The surface this binder covered was a patch of strands and neighbouring loops on a phage tail protein from Bacteroidales, where hydrophobic side chains lay among charged and polar ones. The binder, a 94-residue miniprotein, rested its second and third helices against it.

The target sequence was: MAKIICNSIEFAFLSEIRLQVLDNVILKTGYDWKKLNVKEKPVYRSEINQADAGPVAEVSVTAVTDSDPDAILKQFSSFPIVLRMKTDKATFYVGSQEYPVITEISDDKIFDNYSFKCKSSV

The starting binder was: HLASPEARDAYMAKFLRLLGRILEVARTSSSAEEVDDTMNELRNYFVKNKRLIRRLEPALREKVYAQMKLALAQYLAAVARVEAEERARAARGQ

The two are predicted to dock like this:
């Protein structure tokens, strides 16, 4: 299992992607990454299950924001997304056309607790 | 575990055909849609075959990745060129 504490988390809808290859995501002209205004550093977790014939890793990302009834992902949580995560040293992406991110949001009236999950080929 | 020669050769034949097509389209096309569709066809084939690519001989695998990097660079240049041409036409009121 790998755990990465990130400095920032952004998302884009799969429909906004022009091309994703070689650890890069290029958005269509006129679209930008959408930032989550997190209250604490988001956390990426990955667990690789043993396997042969091309199994996938299980990925989980958690993020916490102030509760916002107008949050984009509350309105469009069923739409597939990808994440852009940044650390001090690197930028990396979570999710793809093949393995889109599934979003769940738990609102406790003070915070929105985001749970992002997807698979990844290893 | 290396891929069988049959699986390797089948992959490489189509990979090289798709690669050649995007390199030509990136050089000659005036259509952003054509450039995007052509590059995405190569991308989808490359992604679909990730397991087989890991099982190529290391030198061949390195060449496949190098060619993908070249294709990506040529694609980005083509997108920039086509969009600049569209902006220039829009500025002339066409």

All the structures and effects I will describe came from computation, and none from experiment. Each mutant was built on the best design so far, and mutations always refer to the binder.

We began with D36W, in helix 2, where Asp36 lay against the target's Arg18 and formed a salt bridge with it. Predicted binding after D36W was far weaker. No reliable complex emerged, plausibly because a bulky, neutral ring could not replace the charge pair.

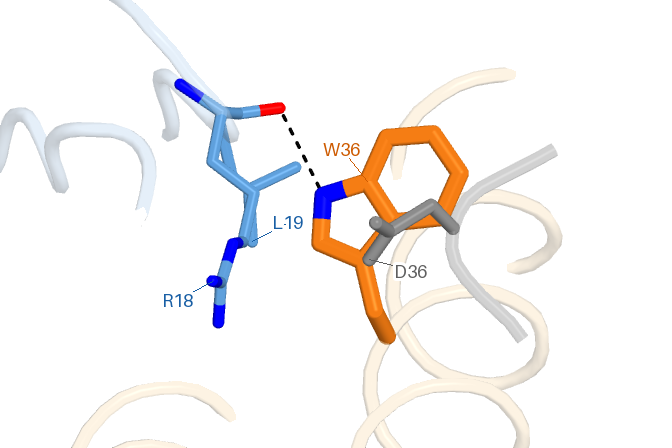
D36W is shown by target Arg18 and Leu19, with the old side chain gray, the new one orange and the target's residues blue. These views use one predicted model apiece and draw its polar contacts as dashes; only those that persist from model to model count as bonds in the text.

N44H changed a helix 2 asparagine that only grazed the target's Gln97. The likely effect was that binding got weaker. The histidine found no lasting partner, and binder Asn40 lost its hydrogen bond to the backbone of target Arg18, though that need not have been the cause.

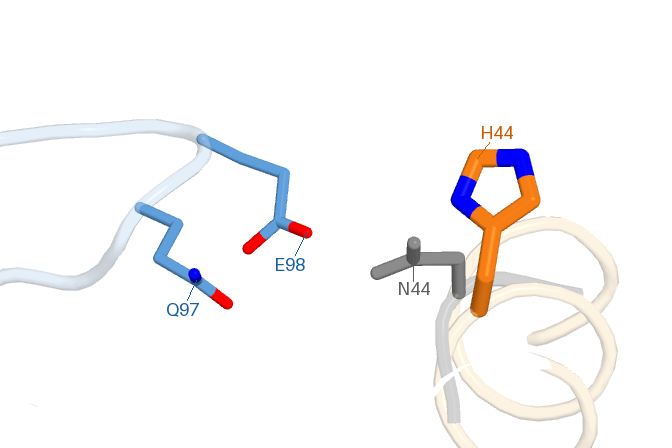
N44H is shown with target Gln97 and Glu98.

M39I replaced a helix 2 methionine resting on the target's Leu19. The computed outcome was a greatly destabilized complex, with no trustworthy placement of the binder. Perhaps the shorter, branched isoleucine lacked methionine's flexible reach.

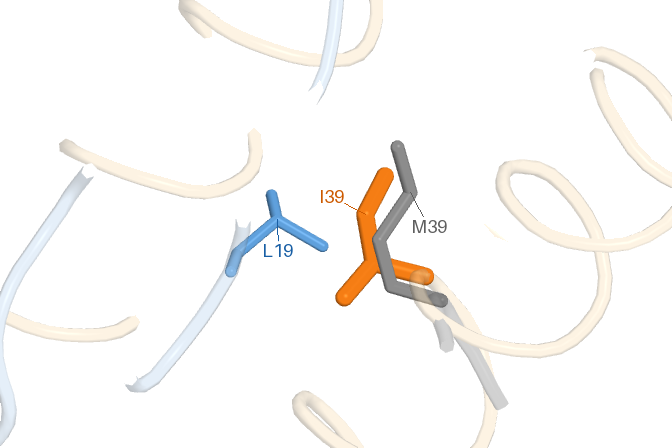
M39I appears beside target Leu19.

Then came F46M, M68Y and Y75I together. Binder Phe46 had covered target Val21 and Leu22, Met68 had touched that same leucine, and Tyr75 had met target Leu19 while hydrogen-bonding to Arg18. What they produced, in the model, was much weaker binding. With no dependable structure, I could not apportion the blame.

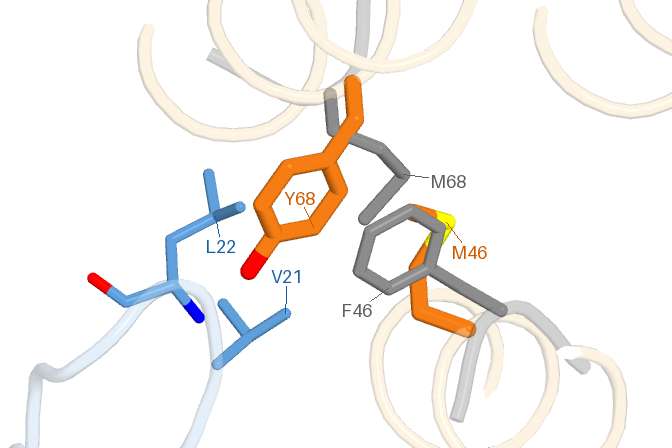
M68Y and F46M are overlaid on the earlier pose, by target Val21 and Leu22.

Y45H altered a helix 2 tyrosine with no regular target contact. Next to the best design so far, this mutant was predicted to bind better, and it was kept. The histidine made no regular contact either, and binder Asp36 stopped packing against target Arg18 while keeping its salt bridge. The contacts did not explain the gain.

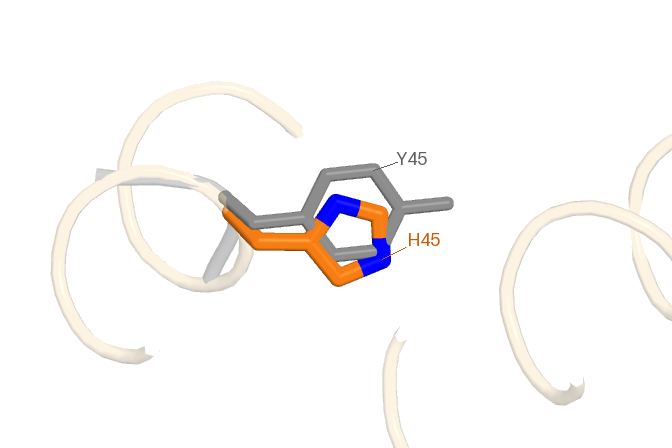
Y45H is shown with no target residue near enough to draw.

R43N, K50N and E83H came next. Binder Arg43 had lain across target Leu19 and Val21, hydrogen-bonded to Gln97 and the Gln20 backbone, and paired with Glu98. Lys50 had brushed target Ser121, while Glu83 had held target Arg18 and Thr29. Modelled binding after these mutations was far weaker. No convincing arrangement remained, possibly because salt bridges on both helices went at once.

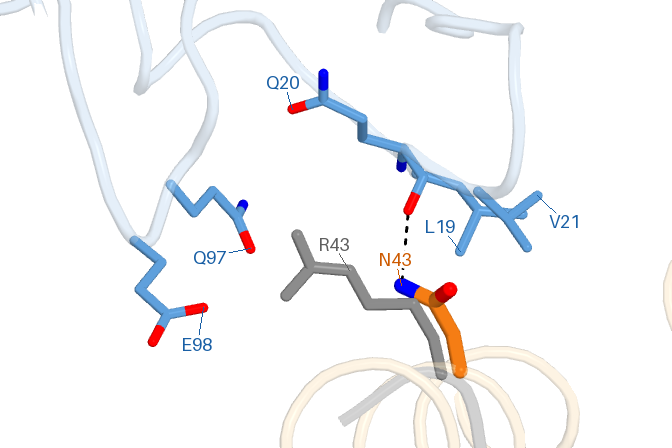
R43N appears among target Leu19, Gln20, Val21, Gln97 and Glu98.

F46Y, M68I and K69E changed residues surrounding the target's Leu22, with Phe46 also reaching target Val21. The expected effect was that binding got much weaker. All still touched Leu22, but the Val21 contact passed from binder position 46 to Ile68, and Glu69 hydrogen-bonded to target Asn24. Binder Asn40 lost its backbone bond and Leu72 left target Leu22, suggesting a poorer overall fit.

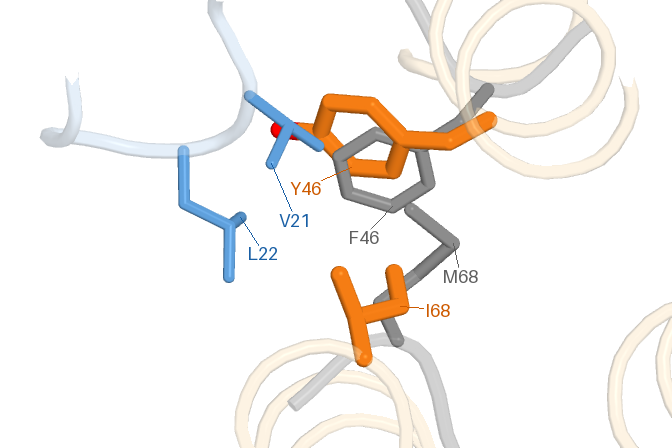
F46Y and M68I are shown with target Val21 and Leu22.

K69L, alone, replaced the helix 3 lysine that leaned on the target's Leu22. The predicted outcome was a less stable complex. Leu69 kept that contact and binder Asp36 settled back against target Arg18, but binder Leu72 came off target Val21 and Leu22. The branched side chain may have disturbed its neighbour's packing.

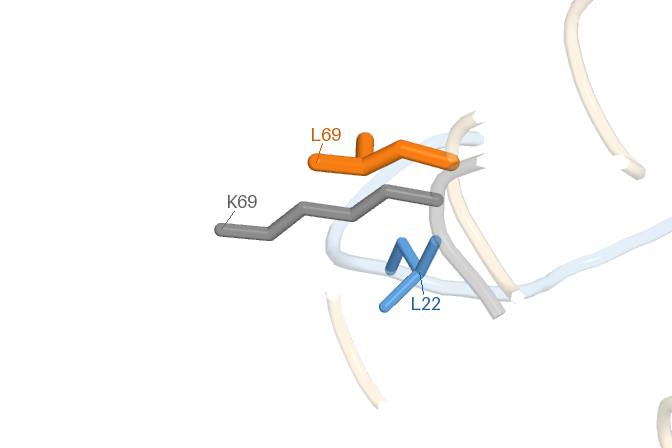
K69L appears beside target Leu22.

R43K kept the positive charge of the arginine that spanned target Leu19, Gln20, Val21, Gln97 and Glu98. What it produced was far weaker computed binding. Lysine still touched Leu19 and Val21, but the hydrogen bonds and salt bridge vanished, as did binder Asn40's backbone bond. Charge alone was apparently not enough: arginine's broad guanidinium group can engage partners that lysine's single amine cannot span.

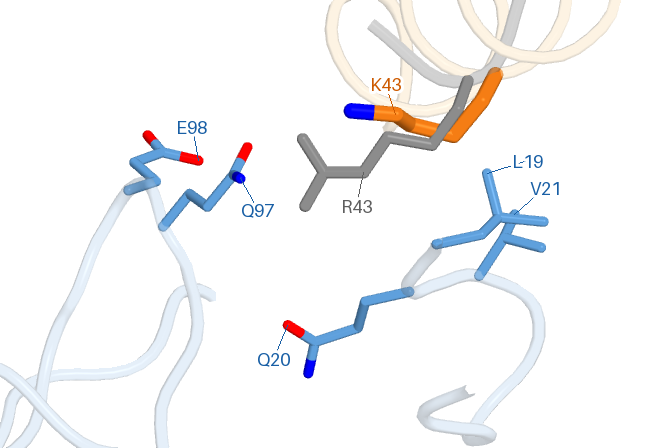
R43K is shown with target Leu19, Gln20, Val21, Gln97 and Glu98.

M68I, L72M and L76I exchanged helix 3 residues that together covered target Val21, Leu22 and Ile26. Against the best design so far, this mutant was predicted to bind far worse. The binder moved, putting Ile68 on target Phe76 and Met72 on target Phe76 and Phe79, while its own Ile76 had no steady partner. Shape seemed to matter as well as hydrophobicity.

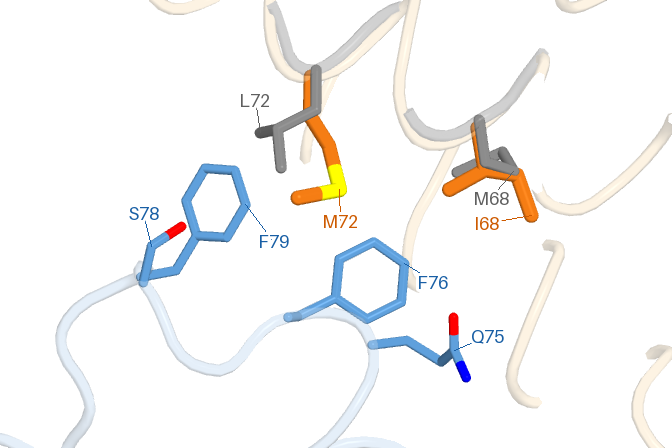
L72M and M68I appear by target Gln75, Phe76, Ser78 and Phe79, with the earlier binder overlaid.

D36S put a small, neutral residue in place of the aspartate paired with target Arg18. Binding afterwards was predicted to be weaker. Serine touched the arginine without a salt bridge, and binder Tyr75 and Val79 lost their contacts with it. As with tryptophan, the missing charge was a plausible cause.

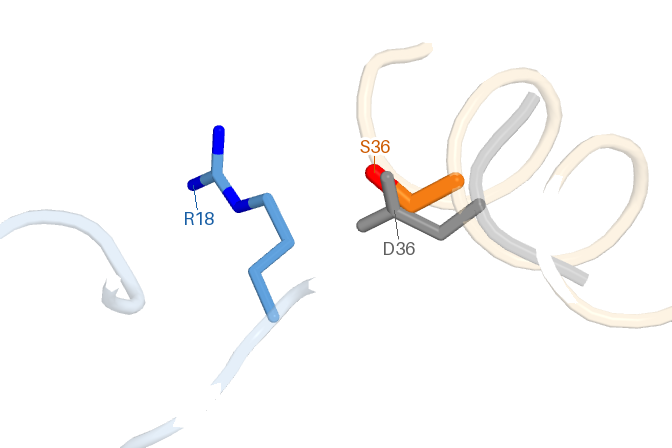
D36S is shown beside target Arg18.

Y75F removed the hydroxyl from a helix 3 tyrosine that hydrogen-bonded to target Arg18 and rested on Leu19. The likely effect was that binding got stronger, and Y75F was carried forward with Y45H. The ring now lay against both target residues, while binder Asp36 and Glu83 gained packing on target Arg18 and Thr29, respectively. That snugger fit may have outweighed losing the hydroxyl's bond, binder Arg51's bond to target Ala53, and binder Leu72's contact with target Leu22.

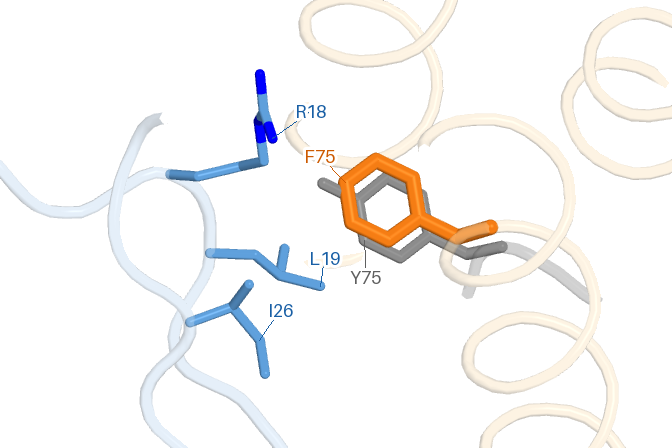
Y75F appears with target Arg18, Leu19 and Ile26.

D36E, R54V and L72V followed. Asp36 had paired with target Arg18, Arg54 had hydrogen-bonded to the backbone of target Val122, and Leu72 had skimmed target Leu19, Val21, Leu22 and Asn24. The modelled outcome was a destabilized complex. The binder sat differently, with Glu36 on target Ser15, Val54 on target Asp70, and Val72 on target Phe76 and Phe79. No single mutation could be held responsible.

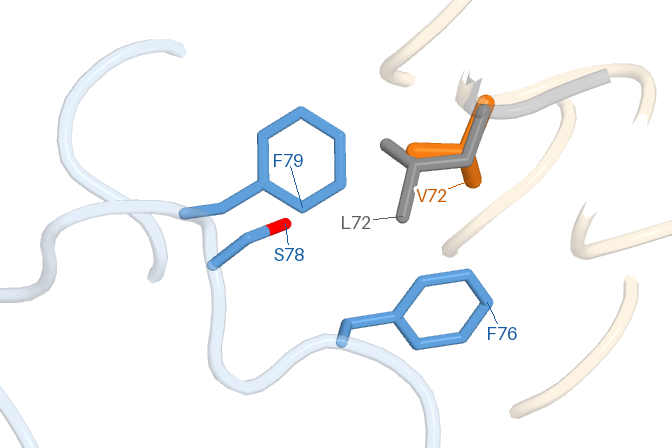
L72V appears by target Phe76, Ser78 and Phe79, with the earlier binder overlaid.

L16N, A32L and A66S changed one residue in each helix, none in steady contact with the target. What they produced was tighter predicted binding, and all were kept. Only Leu32 reached the target, settling against Arg18, while binder Arg43 lost its bond to target Gln97. Extra cover for Arg18 might explain the gain, but A32L was never tried alone.

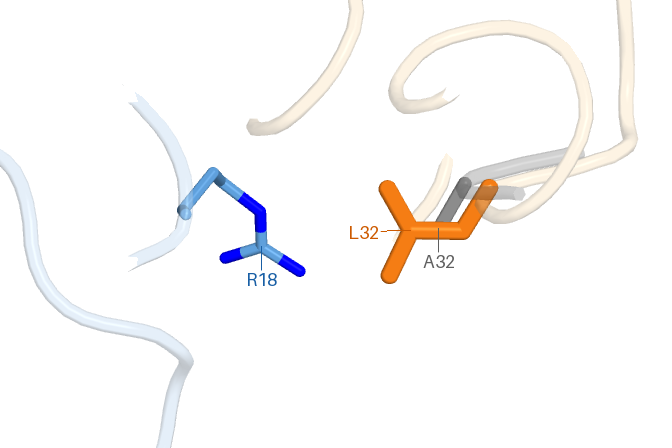
A32L is shown beside target Arg18.

L76M, V79Q and E83K lay along helix 3, where Leu76 had touched target Ile26, Val79 target Arg18, and Glu83 both that arginine and target Thr29. Compared with the best design so far, this mutant was expected to bind far worse. It found no settled position, and I suspected repulsion between the new lysine and target Arg18 as one contributor.

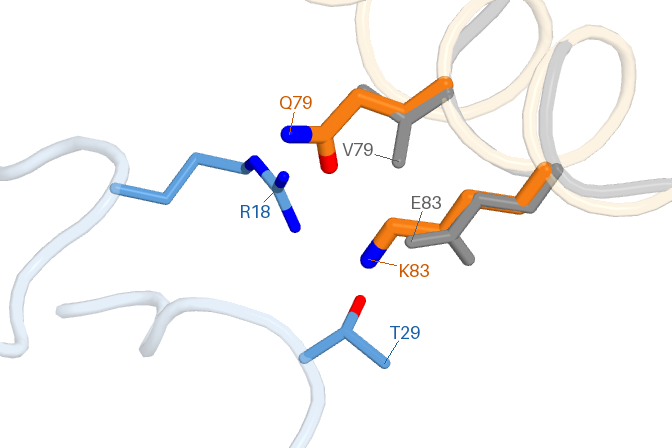
E83K and V79Q are overlaid on the earlier pose, by target Arg18 and Thr29.

N40V, K50R and E83Y replaced, respectively, a hydrogen-bond partner of the target's Arg18 backbone, a faint contact with its Ser121, and the glutamate holding its Arg18 and Thr29. Computed binding afterwards was much weaker. No reliable complex formed; losing the salt bridge may have contributed, though the mutations were not separated.

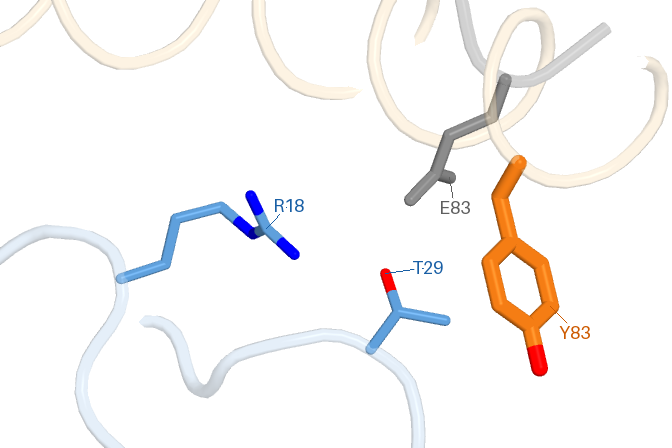
E83Y appears with target Arg18 and Thr29.

R43Y put an aromatic ring where arginine had contacted target Leu19, Val21, Glu98 and the Gln20 backbone. The likely effect was that binding got far weaker. The binder could not be placed with confidence, presumably because tyrosine, like lysine, could not rebuild arginine's polar network.

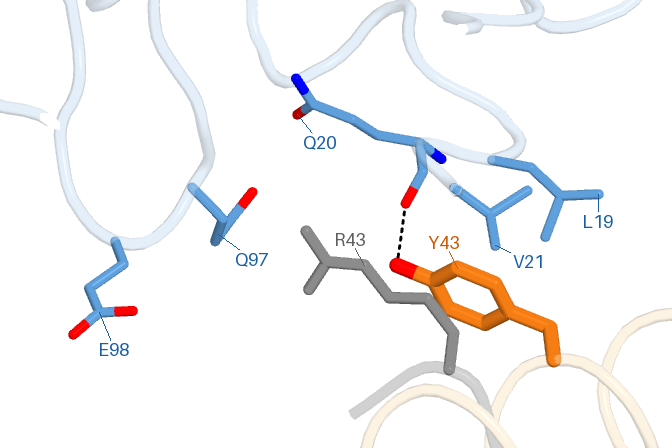
R43Y is shown among target Leu19, Gln20, Val21, Gln97 and Glu98.

V47I, K50D and L72A changed residues that had, in turn, pressed on target Glu98, grazed Ser121 and rested on Val21. The predicted outcome was a severely destabilized complex. The binder relocated, with Ile47 on target Ile72 and Phe76, Ala72 on target Phe79, and Asp50 unengaged. Lost hydrophobic bulk may have helped dislodge it.

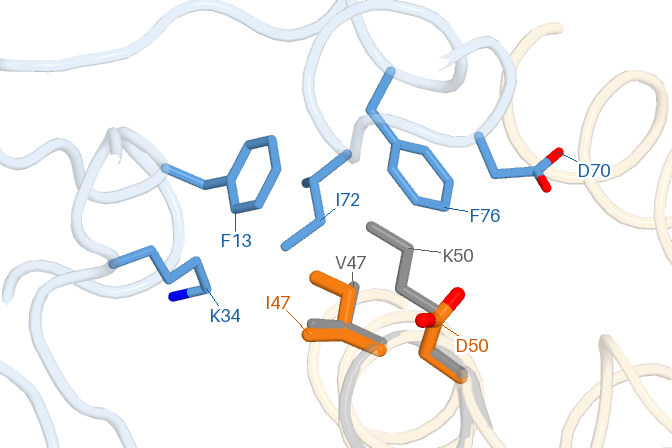
V47I and K50D appear by target Phe13, Lys34, Asp70, Ile72 and Phe76, with the earlier binder overlaid.

N40K replaced the asparagine bonded to the backbone of target Arg18. What it produced was essentially unaltered predicted binding, and it was not adopted. Lysine made no lasting contact, and binder Glu83 lost its packing on target Thr29. That backbone bond therefore seemed dispensable here.

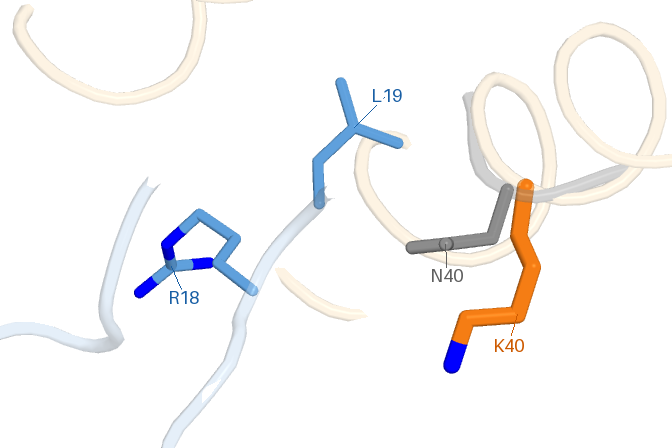
N40K is shown with target Arg18 and Leu19.

The best design overall carried L16N, A32L, Y45H, A66S and Y75F. Its interface was modelled confidently, and it was predicted to bind far better than the start.

Its sequence was: HLASPEARDAYMAKFNRLLGRILEVARTSSSLEEVDDTMNELRNHFVKNKRLIRRLEPALREKVYSQMKLALAQFLAAVARVEAEERARAARGQ

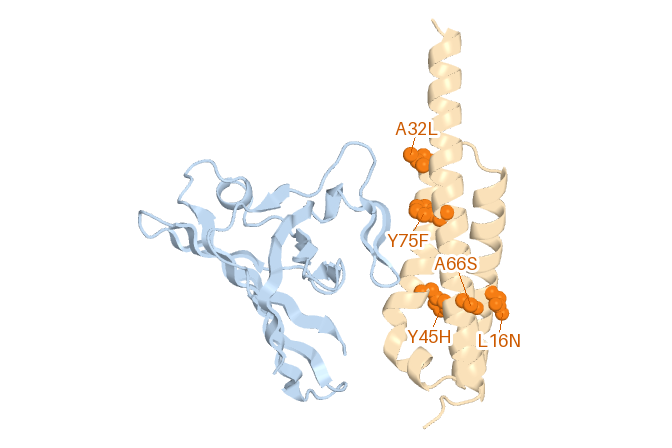
The whole final complex shows the target in pale blue, the binder in pale orange, and the changed side chains as orange spheres.

So what did this target want? The predictions favored surrounding its Arg18 with acidic binder residues, Asp36 and Glu83, and nonpolar ones, Leu32, Phe75 and Val79, with phenylalanine preferred to tyrosine at 75. They strongly favored arginine at binder position 43, linking the target's Gln20 backbone to its Glu98. Over the target's hydrophobic Leu19, Val21, Leu22 and Ile26, they favored keeping binder Met39, Phe46, Met68, Lys69, Leu72 and Leu76, although only positions 39 and 69 were tested singly. Binder position 40 tolerated lysine. The changes to avoid, by these predictions, were replacing binder Arg43, removing the acids around target Arg18, and assuming that one hydrophobic side chain would fit as well as another.